The starting design is an antibody Fv, a paired VH and VL, set against a transcriptional regulator from Halobacteriales. Its CDR loops sit over two helical stretches of the target and the short loop between them. The structures and the binding outcomes alike come from a structure prediction model's view of the interface; none was measured in a lab.

Target: MIDGVEEEVDMLDRHLEVLQMVVNNEPIGIVKMSNELGYDHHEIRYSLRILEEENLIEPTQQGAITTDETEAFIENWDEQIDDVRTRLTAMKIGE
Starting design: VH: EVQLQQSGAELVRAGSSVKMSCKASGYTFTKLSMNWVKQRPGQGLEWIGYIFPSNDKIKYNEKFKGKTTLTVDKSSSTAYMQLRSLTSEDSAVYFCARTPDSDGSSALAYWGQGTTLTVSS VL: DISMTQGTSSLSARLGDRVTISCRASQDIFKYLNWYQQKPDGTVSLLIYYANKLQSGVPSRFSGSGSGTDYSLTISTLEQEDIATYFCQQNDDSPYTFGGGTKLEIK

In silico complex, binder last:
Amino acid sequence: MIDGVEEEVDMLDRHLEVLQMVVNNEPIGIVKMSNELGYDHHEIRYSLRILEEENLIEPTQQGAITTDETEAFIENWDEQIDDVRTRLTAMKIGE
Amino acid sequence: EVQLQQSGAELVRAGSSVKMSCKASGYTFTKLSMNWVKQRPGQGLEWIGYIFPSNDKIKYNEKFKGKTTLTVDKSSSTAYMQLRSLTSEDSAVYFCARTPDSDGSSALAYWGQGTTLTVSS
Amino acid sequence: DISMTQGTSSLSARLGDRVTISCRASQDIFKYLNWYQQKPDGTVSLLIYYANKLQSGVPSRFSGSGSGTDYSLTISTLEQEDIATYFCQQNDDSPYTFGGGTKLEIK
Repeated sequence: MIDGVEEEVDMLDRHLEVLQMVVNNEPIGIVKMSNELGYDHHEIRYSLRILEEENLIEPTQQGAITTDETEAFIENWDEQIDDVRTRLTAMKIGE
Repeated sequence: EVQLQQSGAELVRAGSSVKMSCKASGYTFTKLSMNWVKQRPGQGLEWIGYIFPSNDKIKYNEKFKGKTTLTVDKSSSTAYMQLRSLTSEDSAVYFCARTPDSDGSSALAYWGQGTTLTVSS
Repeated sequence: DISMTQGTSSLSARLGDRVTISCRASQDIFKYLNWYQQKPDGTVSLLIYYANKLQSGVPSRFSGSGSGTDYSLTISTLEQEDIATYFCQQNDDSPYTFGGGTKLEIK
């Protein structure tokens, strides 16, 4: 039960690491991200597909680049994560 | 020139542990993963795992996760692999290998000479 | 785990022959396929990475091809020093599995 949630958190963390790499280094390719972050090519490719589906990056011949929506997402991220943290805190049952 | 120098052959008893080394030179040790590969006599190559020295990120082949421990000593540019609870199945040549310092490849471009481990009963 | 299958475990050919060694992955590996040579003395070296890219210092008689699940290594003109065992390996998704190897001998 909790192990599945932890796996999703790990995957989210990877997606954010990949997004930050694109923001800081665009255009950037899978091999460079894999070598610098220490994730498999498959893992980077999956994260890029999720980020593309969220319209936060797009592919080009030279690698991944950000979109017009990326800056707004980053600006709002802390609030979104704070909301999730509050919901998780409310789930404690040992009190 | 990139060099990976592995420690010498080992003859050890079943049930014990062994720690072998791979000393790196000719590149920035902390930037690139160090991989380990097993080869039993007359058999193929089997990837054990890697360690990424800059942040100590480790990936293990699940077959080896309880058997092996990968570590690094950044000050001496040396990677280590410890094998525990040795059995005859652990008798093999063990290679260290690393990726190149480039954006173009994640392949194992540089290999050590191998360390032969013989486990006696 | 992604399994890697080499079509033959051993192969005999004459000096000067064109030799092709096959390798198949159990799923698409997106050209993250490497070829290694192991000499009889046990030394291992990289020949080809990313399916078709020649590693620095490797003779141009070696070439690689393929995509998806099917890959091959070709030696255009076999030389005596090419007596070795050849392994494919995928590095798309860990564990980074190797093929079983193809031992190349001179007739």

Residues are numbered sequentially along each chain. VH lies mainly over Lys32, Asn35, Glu36, Leu37 and Gly38 of the target. Tyr50 and Lys57 hydrogen-bond to the backbone of Gly38 and Leu37, Phe52 rests against Asn35 and Glu36, and Lys59 forms salt bridges with Asp40 and Glu43. In CDR-H3, Ser102 and Ser105 reach Asn35 through their own backbones, while Ser106 hydrogen-bonds to Asn35 and His41. VL covers Asp40, His41, His42 and Arg45, using Phe30, Tyr32 and the CDR-L3 residues from Asn91 to Tyr96.

Each mutant below is built on the baseline, the best design so far. A swap is carried forward only if it is predicted to improve binding.

Q: In CDR-L1, what does the double swap VL Phe30→Ile/Tyr32→Ser do?

A: It is predicted to be very harmful, so the baseline stays. Phe30 lies against the target's Arg45 and Tyr32 against its His41; the model places neither replacement with confidence. Both swaps remove an aromatic ring, which probably matters here, but the pair cannot show which loss costs more.

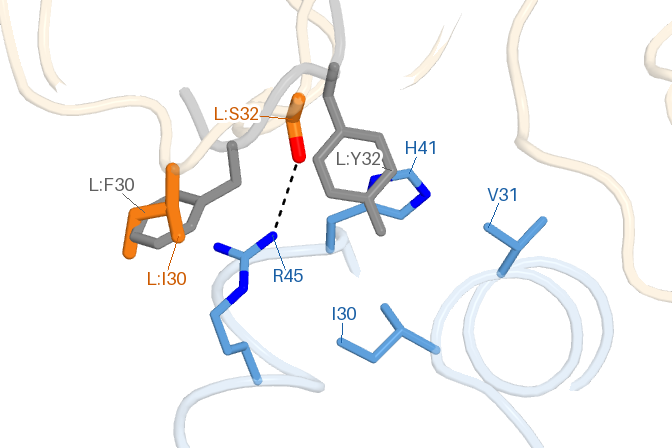
VL Phe30→Ile/Tyr32→Ser, with the old side chains in gray, the new ones in orange and the target's Ile30, Val31, His41 and Arg45 in blue. These views use one predicted model apiece and draw its polar contacts as dashes; the text goes by what most predictions agree on, which may be fewer bonds.

Q: What if VH Ser106→Asp in CDR-H3 is combined with VL Tyr32→Glu in CDR-L1?

A: Predicted binding is much weaker, and the baseline is unchanged. Ser106 hydrogen-bonds to the target's Asn35 and His41, and Tyr32 rests on that same His41. Neither acid settles into a reliable position. Each swap puts a negative charge where a neutral side chain worked, a possible cause, though the two effects cannot be separated.

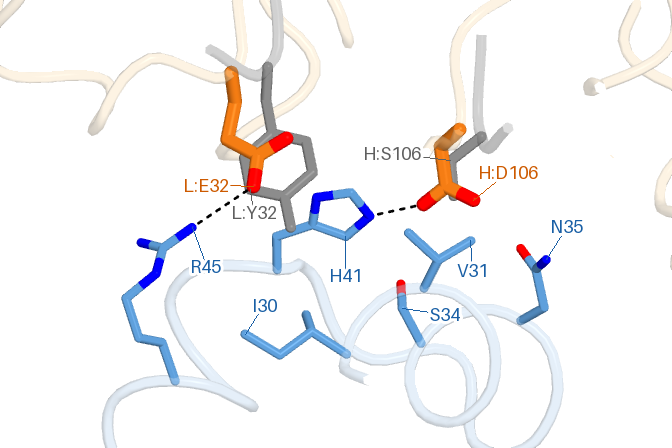
VH Ser106→Asp and VL Tyr32→Glu, shown with the target's Ile30, Val31, Ser34, Asn35, His41 and Arg45.

Q: How does the baseline respond to VH Lys31→Arg in CDR-H1 together with VL Ser94→His in CDR-L3?

A: This mutant is predicted to bind far worse and is set aside. Lys31 only grazes the target's Asn35, whereas Ser94 hydrogen-bonds to Asp40 with both its backbone and its side chain. Since Lys31→Arg keeps the positive charge, the bulkier His94 is the likelier culprit, but this pair alone does not prove it.

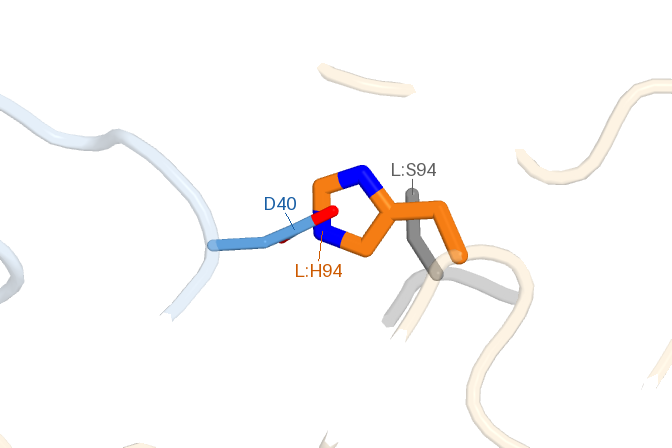
VL Ser94→His, laid onto the earlier design's pose, beside the target's Asp40.

Q: And if VL Ser94→Arg is made alone?

A: Again the swap is predicted to be very harmful, and the baseline holds. Ser94 has its two hydrogen bonds to the target's Asp40; Arg94 has no dependable placement. Opposite charges might have been expected to help next to an aspartate, so the trouble is more likely the size of arginine.

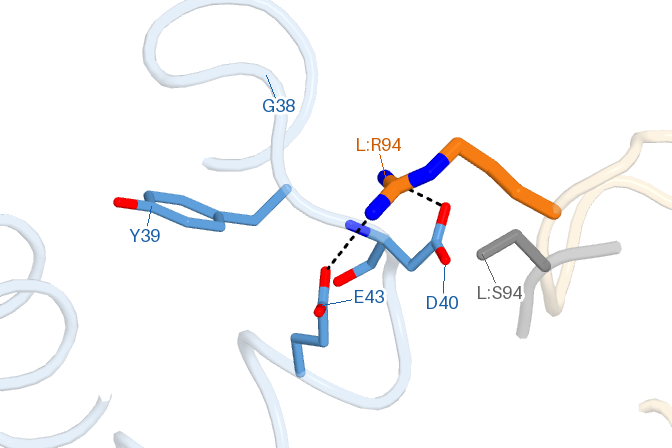
VL Ser94→Arg, with the target's Gly38, Tyr39, Asp40 and Glu43.

Q: What follows from VL Tyr96→Glu, also in CDR-L3?

A: Much weaker predicted binding follows, so Tyr96 stays. The tyrosine both hydrogen-bonds to the target's Asp40 and lies against it, while Glu96 cannot be placed confidently. A likely reason is charge: glutamate brings a second negative group towards an aspartate.

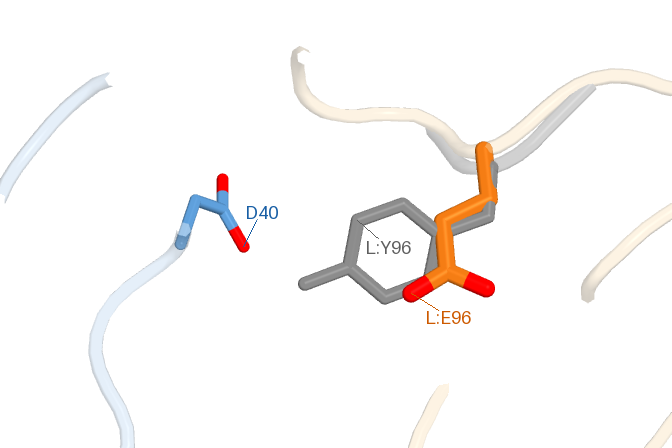
VL Tyr96→Glu, laid onto the earlier design's pose, beside the target's Asp40.

Q: In CDR-H3, what does VH Ser106→Gly change?

A: The mutant is predicted to bind worse, a clear loss but not among the largest, and the baseline is kept. Glycine has no side chain with which to replace the serine's hydrogen bonds to the target's Asn35 and His41. Losing that small polar group probably explains the drop.

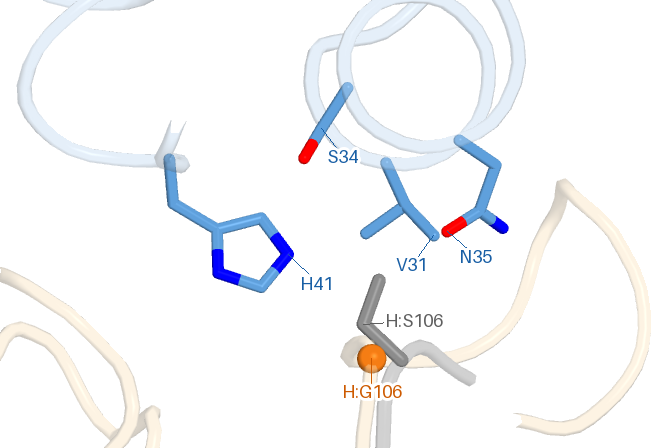
VH Ser106→Gly, laid onto the earlier design's pose, with the target's Val31, Ser34, Asn35 and His41.

Q: Can a smaller polar residue stand in at CDR-L1, as in VL Tyr32→Asn?

A: No: the swap is predicted to be very harmful, and Tyr32 remains. The tyrosine rests against the target's His41, but Asn32 has no reliable pose there. This swap is made alone, so the loss belongs to position 32, and the missing aromatic ring is the likeliest reason.

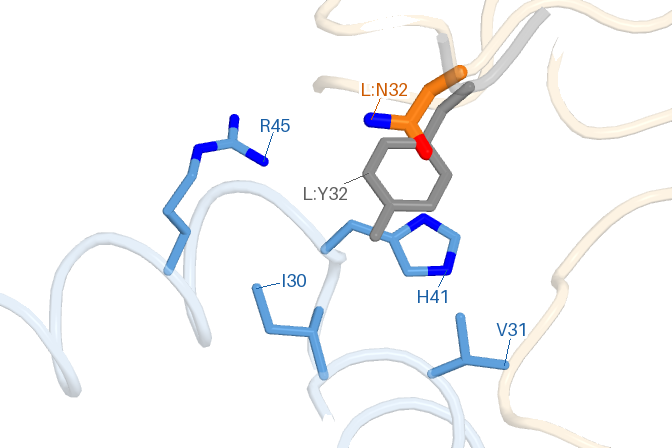
VL Tyr32→Asn, laid onto the earlier design's pose, with the target's Ile30, Val31, His41 and Arg45.

Q: What comes of pairing VH Phe52→Ile in CDR-H2 with VL Asp93→Ile in CDR-L3?

A: Predicted binding is stronger, and both swaps enter the baseline. Phe52 lies against the target's Asn35 and Glu36, while Ile52 makes only light contact with Asn35 and Gly38. Asp93 sits near Asp40, a like charge, and touches His42; Ile93 keeps the His42 contact without the charge. Relief from that repulsion may be what helps, but the pair does not isolate it.

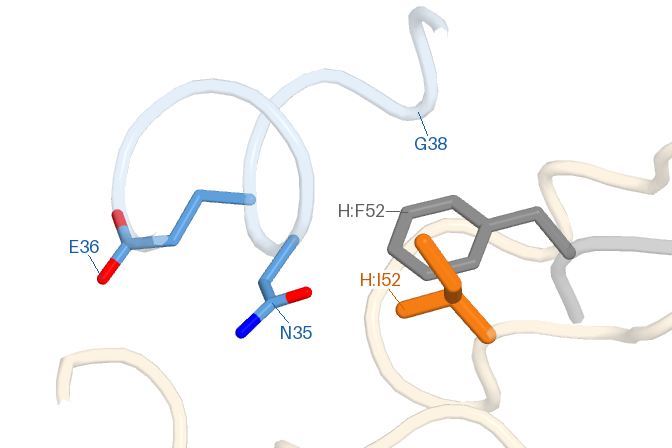
VH Phe52→Ile, with the target's Asn35, Glu36 and Gly38.

Q: What does a large aromatic do in CDR-H3, with VH Ser105→Tyr?

A: It is predicted to be harmful, so the baseline is unchanged. Tyr105 gains contact with the target's Val31, but the backbone hydrogen bond from position 105 to Asn35 disappears. So do the contacts of Lys57 with Gly38 and of Asp103 with Lys32. The tyrosine's bulk probably disturbs its neighbors more than its new contact repays.

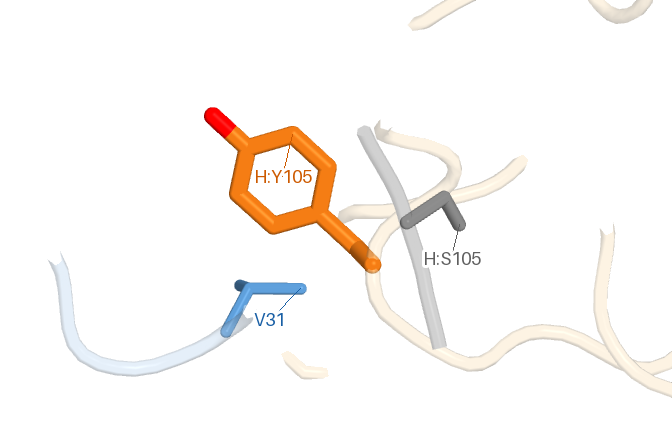
VH Ser105→Tyr, with the target's Val31.

Q: How much rests on the acid in CDR-L3, tested by VL Asp92→Ala?

A: A great deal, it seems: the mutant is predicted to bind far worse and is dropped. Asp92 forms a salt bridge with the target's Arg45, and its side chain hydrogen-bonds to the backbone of His42. Alanine can do neither, and its pose is uncertain. Loss of the negative charge beside an arginine is a likely cause.

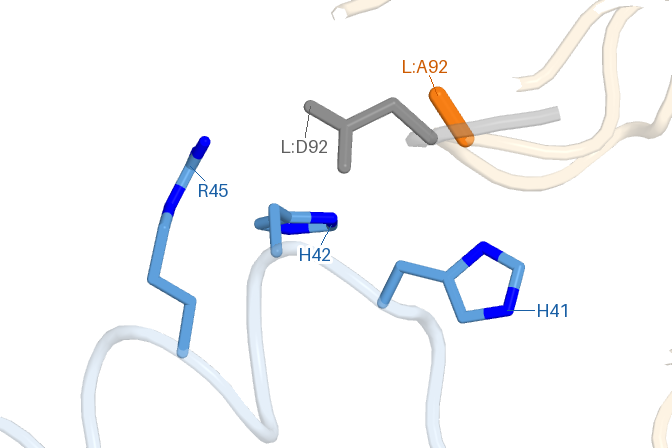
VL Asp92→Ala, with the target's His41, His42 and Arg45.

Q: Does VH Ala107→Gly, late in CDR-H3, matter?

A: It is predicted to be harmless, with binding about level, and the baseline keeps Ala107. Neither residue has a steady contact with the target. The model does lose hydrogen bonds from Ser105 and Ser106 to Asn35, and the contacts do not explain why this costs nothing.

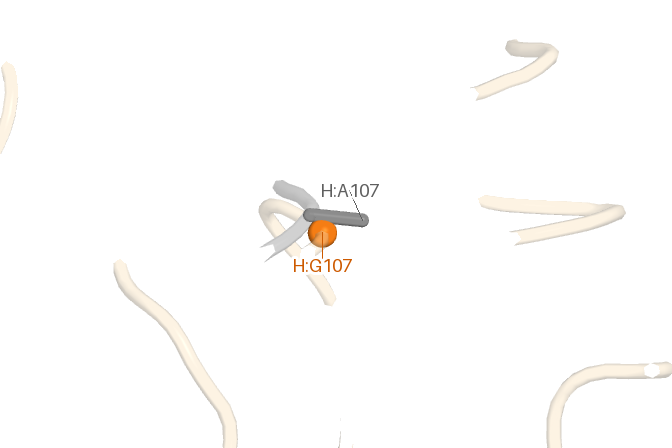
VH Ala107→Gly, with no target residue close enough to be drawn.

Q: In CDR-H2, what does exchanging one greasy residue for another do, as in VH Ile52→Leu?

A: The swap is predicted to be helpful and joins the baseline. Ile52 touches the target's Asn35 and Gly38 lightly; Leu52, equally light, also reaches Glu36 and Leu37. Nearby, Asn55 gains a hydrogen bond to the backbone of Leu37 as Lys57 gives one up. The two side chains match in size and polarity, so the difference in shape is the best available guess.

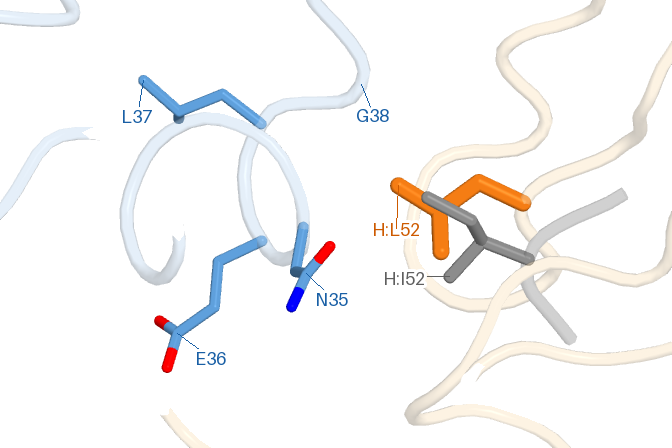
VH Ile52→Leu, with the target's Asn35, Glu36, Leu37 and Gly38.

Q: What if the charge in CDR-H2 is removed with VH Lys57→Gln?

A: Predicted binding is much weaker, and Lys57 stays. Both residues rest against the target's Gly38, so the listed contacts do not account for so large a loss. The plain chemical difference is the positive charge, which may suit the acidic residues in this part of the target.

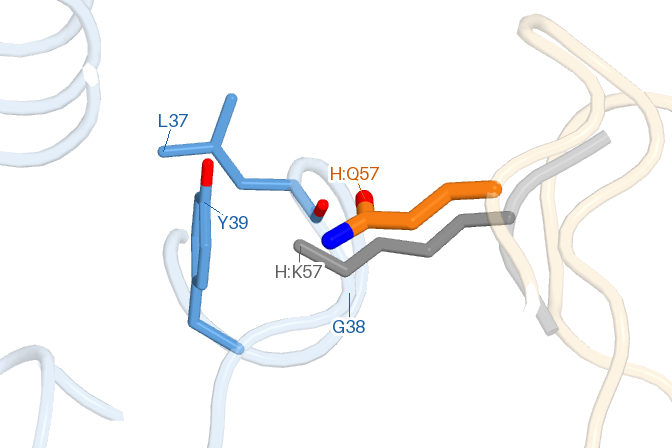
VH Lys57→Gln, with the target's Leu37, Gly38 and Tyr39.

Q: How does VL Tyr32→Glu fare by itself on the current baseline?

A: It is predicted to be very harmful and is rejected. This time the model does place Glu32, which touches the target's His41 and hydrogen-bonds to it. Ser106 of VH gains contact with His41 too, but Asn91 of VL loses its backbone hydrogen bond there. A new polar contact evidently does not make up for the lost aromatic ring.

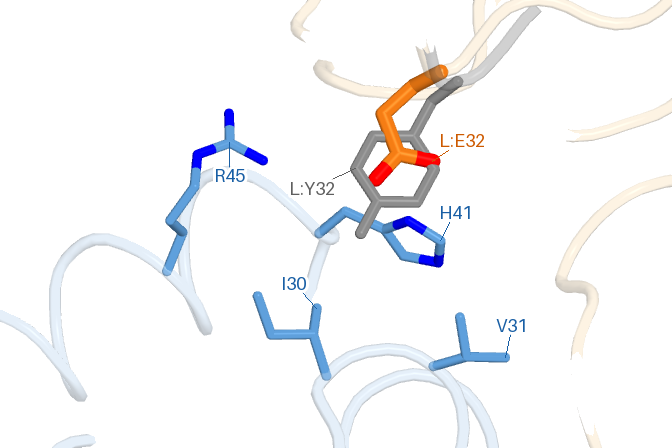
VL Tyr32→Glu, with the target's Ile30, Val31, His41 and Arg45.

Q: What does the CDR-H3 pair VH Ser102→Lys/Ser106→Glu do?

A: The mutant is predicted to bind far worse, leaving the baseline as it was. Ser102 barely meets the target's Asn35, and Lys102 has no steady contact at all. Glu106 gains hydrogen bonds to Ser34 and to the backbone of Asn35 while keeping one to His41. Elsewhere, Asn55 loses its bond to Leu37 and Ser105 its bond to Asn35. Those losses may contribute, but the contacts do not settle which swap is to blame.

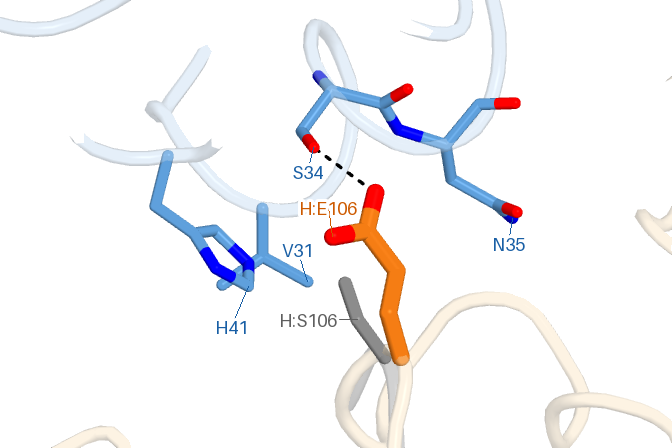
VH Ser106→Glu, with the target's Val31, Ser34, Asn35 and His41.

Q: In CDR-H2, what happens when a polar residue turns greasy, as in VH Asn55→Ile?

A: This mutant is predicted to bind better, and Ile55 is carried forward. Asn55 hydrogen-bonds to the backbone of the target's Leu37; Ile55 instead lies against Leu37, and Lys57 takes up a hydrogen bond to that backbone. A greasy side chain beside a leucine is a plausible match.

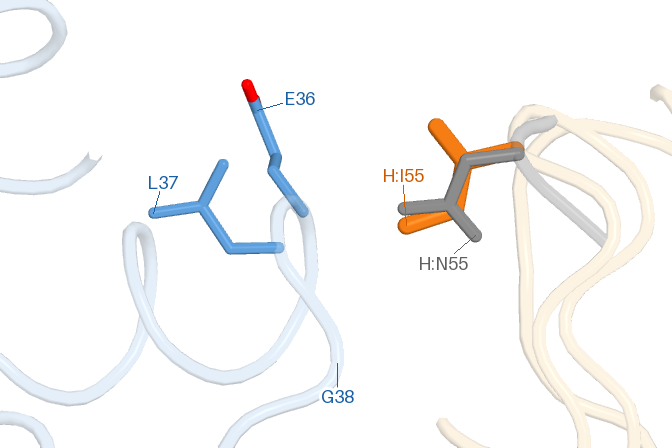
VH Asn55→Ile, with the target's Glu36, Leu37 and Gly38.

Q: Is the hydroxyl of the CDR-L1 tyrosine needed, judging by VL Tyr32→Phe?

A: Apparently not: the swap is predicted to be harmless, with no real change, so the baseline keeps Tyr32. Phe32 still rests on the target's His41 and also touches Val31. The ring is kept and only the hydroxyl is lost, which suggests that the ring does the work.

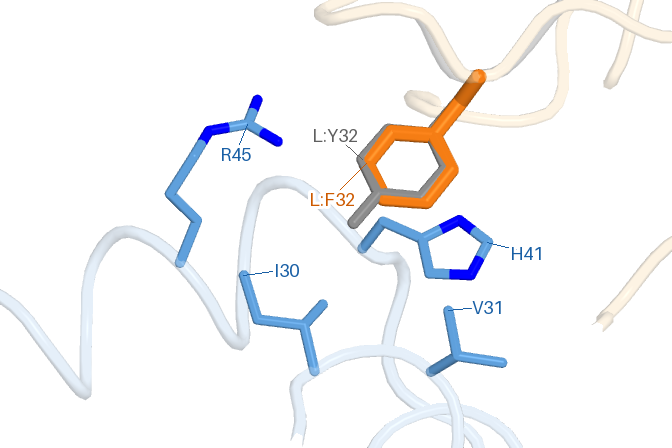
VL Tyr32→Phe, with the target's Ile30, Val31, His41 and Arg45.

The best design overall is therefore the baseline with VH Phe52→Leu/Asn55→Ile and VL Asp93→Ile, and it is predicted to bind far better than the start.

Final design: VH: EVQLQQSGAELVRAGSSVKMSCKASGYTFTKLSMNWVKQRPGQGLEWIGYILPSIDKIKYNEKFKGKTTLTVDKSSSTAYMQLRSLTSEDSAVYFCARTPDSDGSSALAYWGQGTTLTVSS VL: DISMTQGTSSLSARLGDRVTISCRASQDIFKYLNWYQQKPDGTVSLLIYYANKLQSGVPSRFSGSGSGTDYSLTISTLEQEDIATYFCQQNDISPYTFGGGTKLEIK

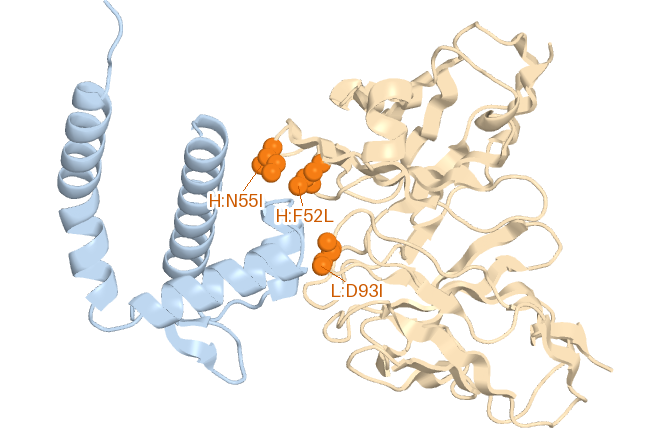
The whole final complex, with the target in pale blue, the binder in pale orange and the side chains that differ from the start as orange spheres.

Q: What, then, does this target want from a binder?

A: On the VL side, the predictions favor an aromatic residue at 32 against the target's His41: Tyr and Phe do equally well, while Asn and Glu fail alone. They favor an acid at 92 for Arg45 and the His42 backbone, a small Ser at 94 beside Asp40, and Tyr rather than an acid at 96. A greasy residue at 93 looks better than a second acid near Asp40, though that swap was only tried in a pair.

On the VH side, they favor Lys at 57, Leu over Ile at 52, and a greasy Ile at 55 against Leu37. In CDR-H3, a small Ser suits 105 and 106: Tyr105 and Gly106 are each predicted to be harmful alone, while acids at 106 failed only in company. Lys59, with its salt bridges to Asp40 and Glu43, looks worth keeping but was never tested.

The things to avoid are extra negative charge near Asp40, bulk at VL 94 or VH 105, and the loss of the ring at VL 32. New contacts alone are a poor guide, since Glu32 gained a hydrogen bond and was still predicted to bind far worse.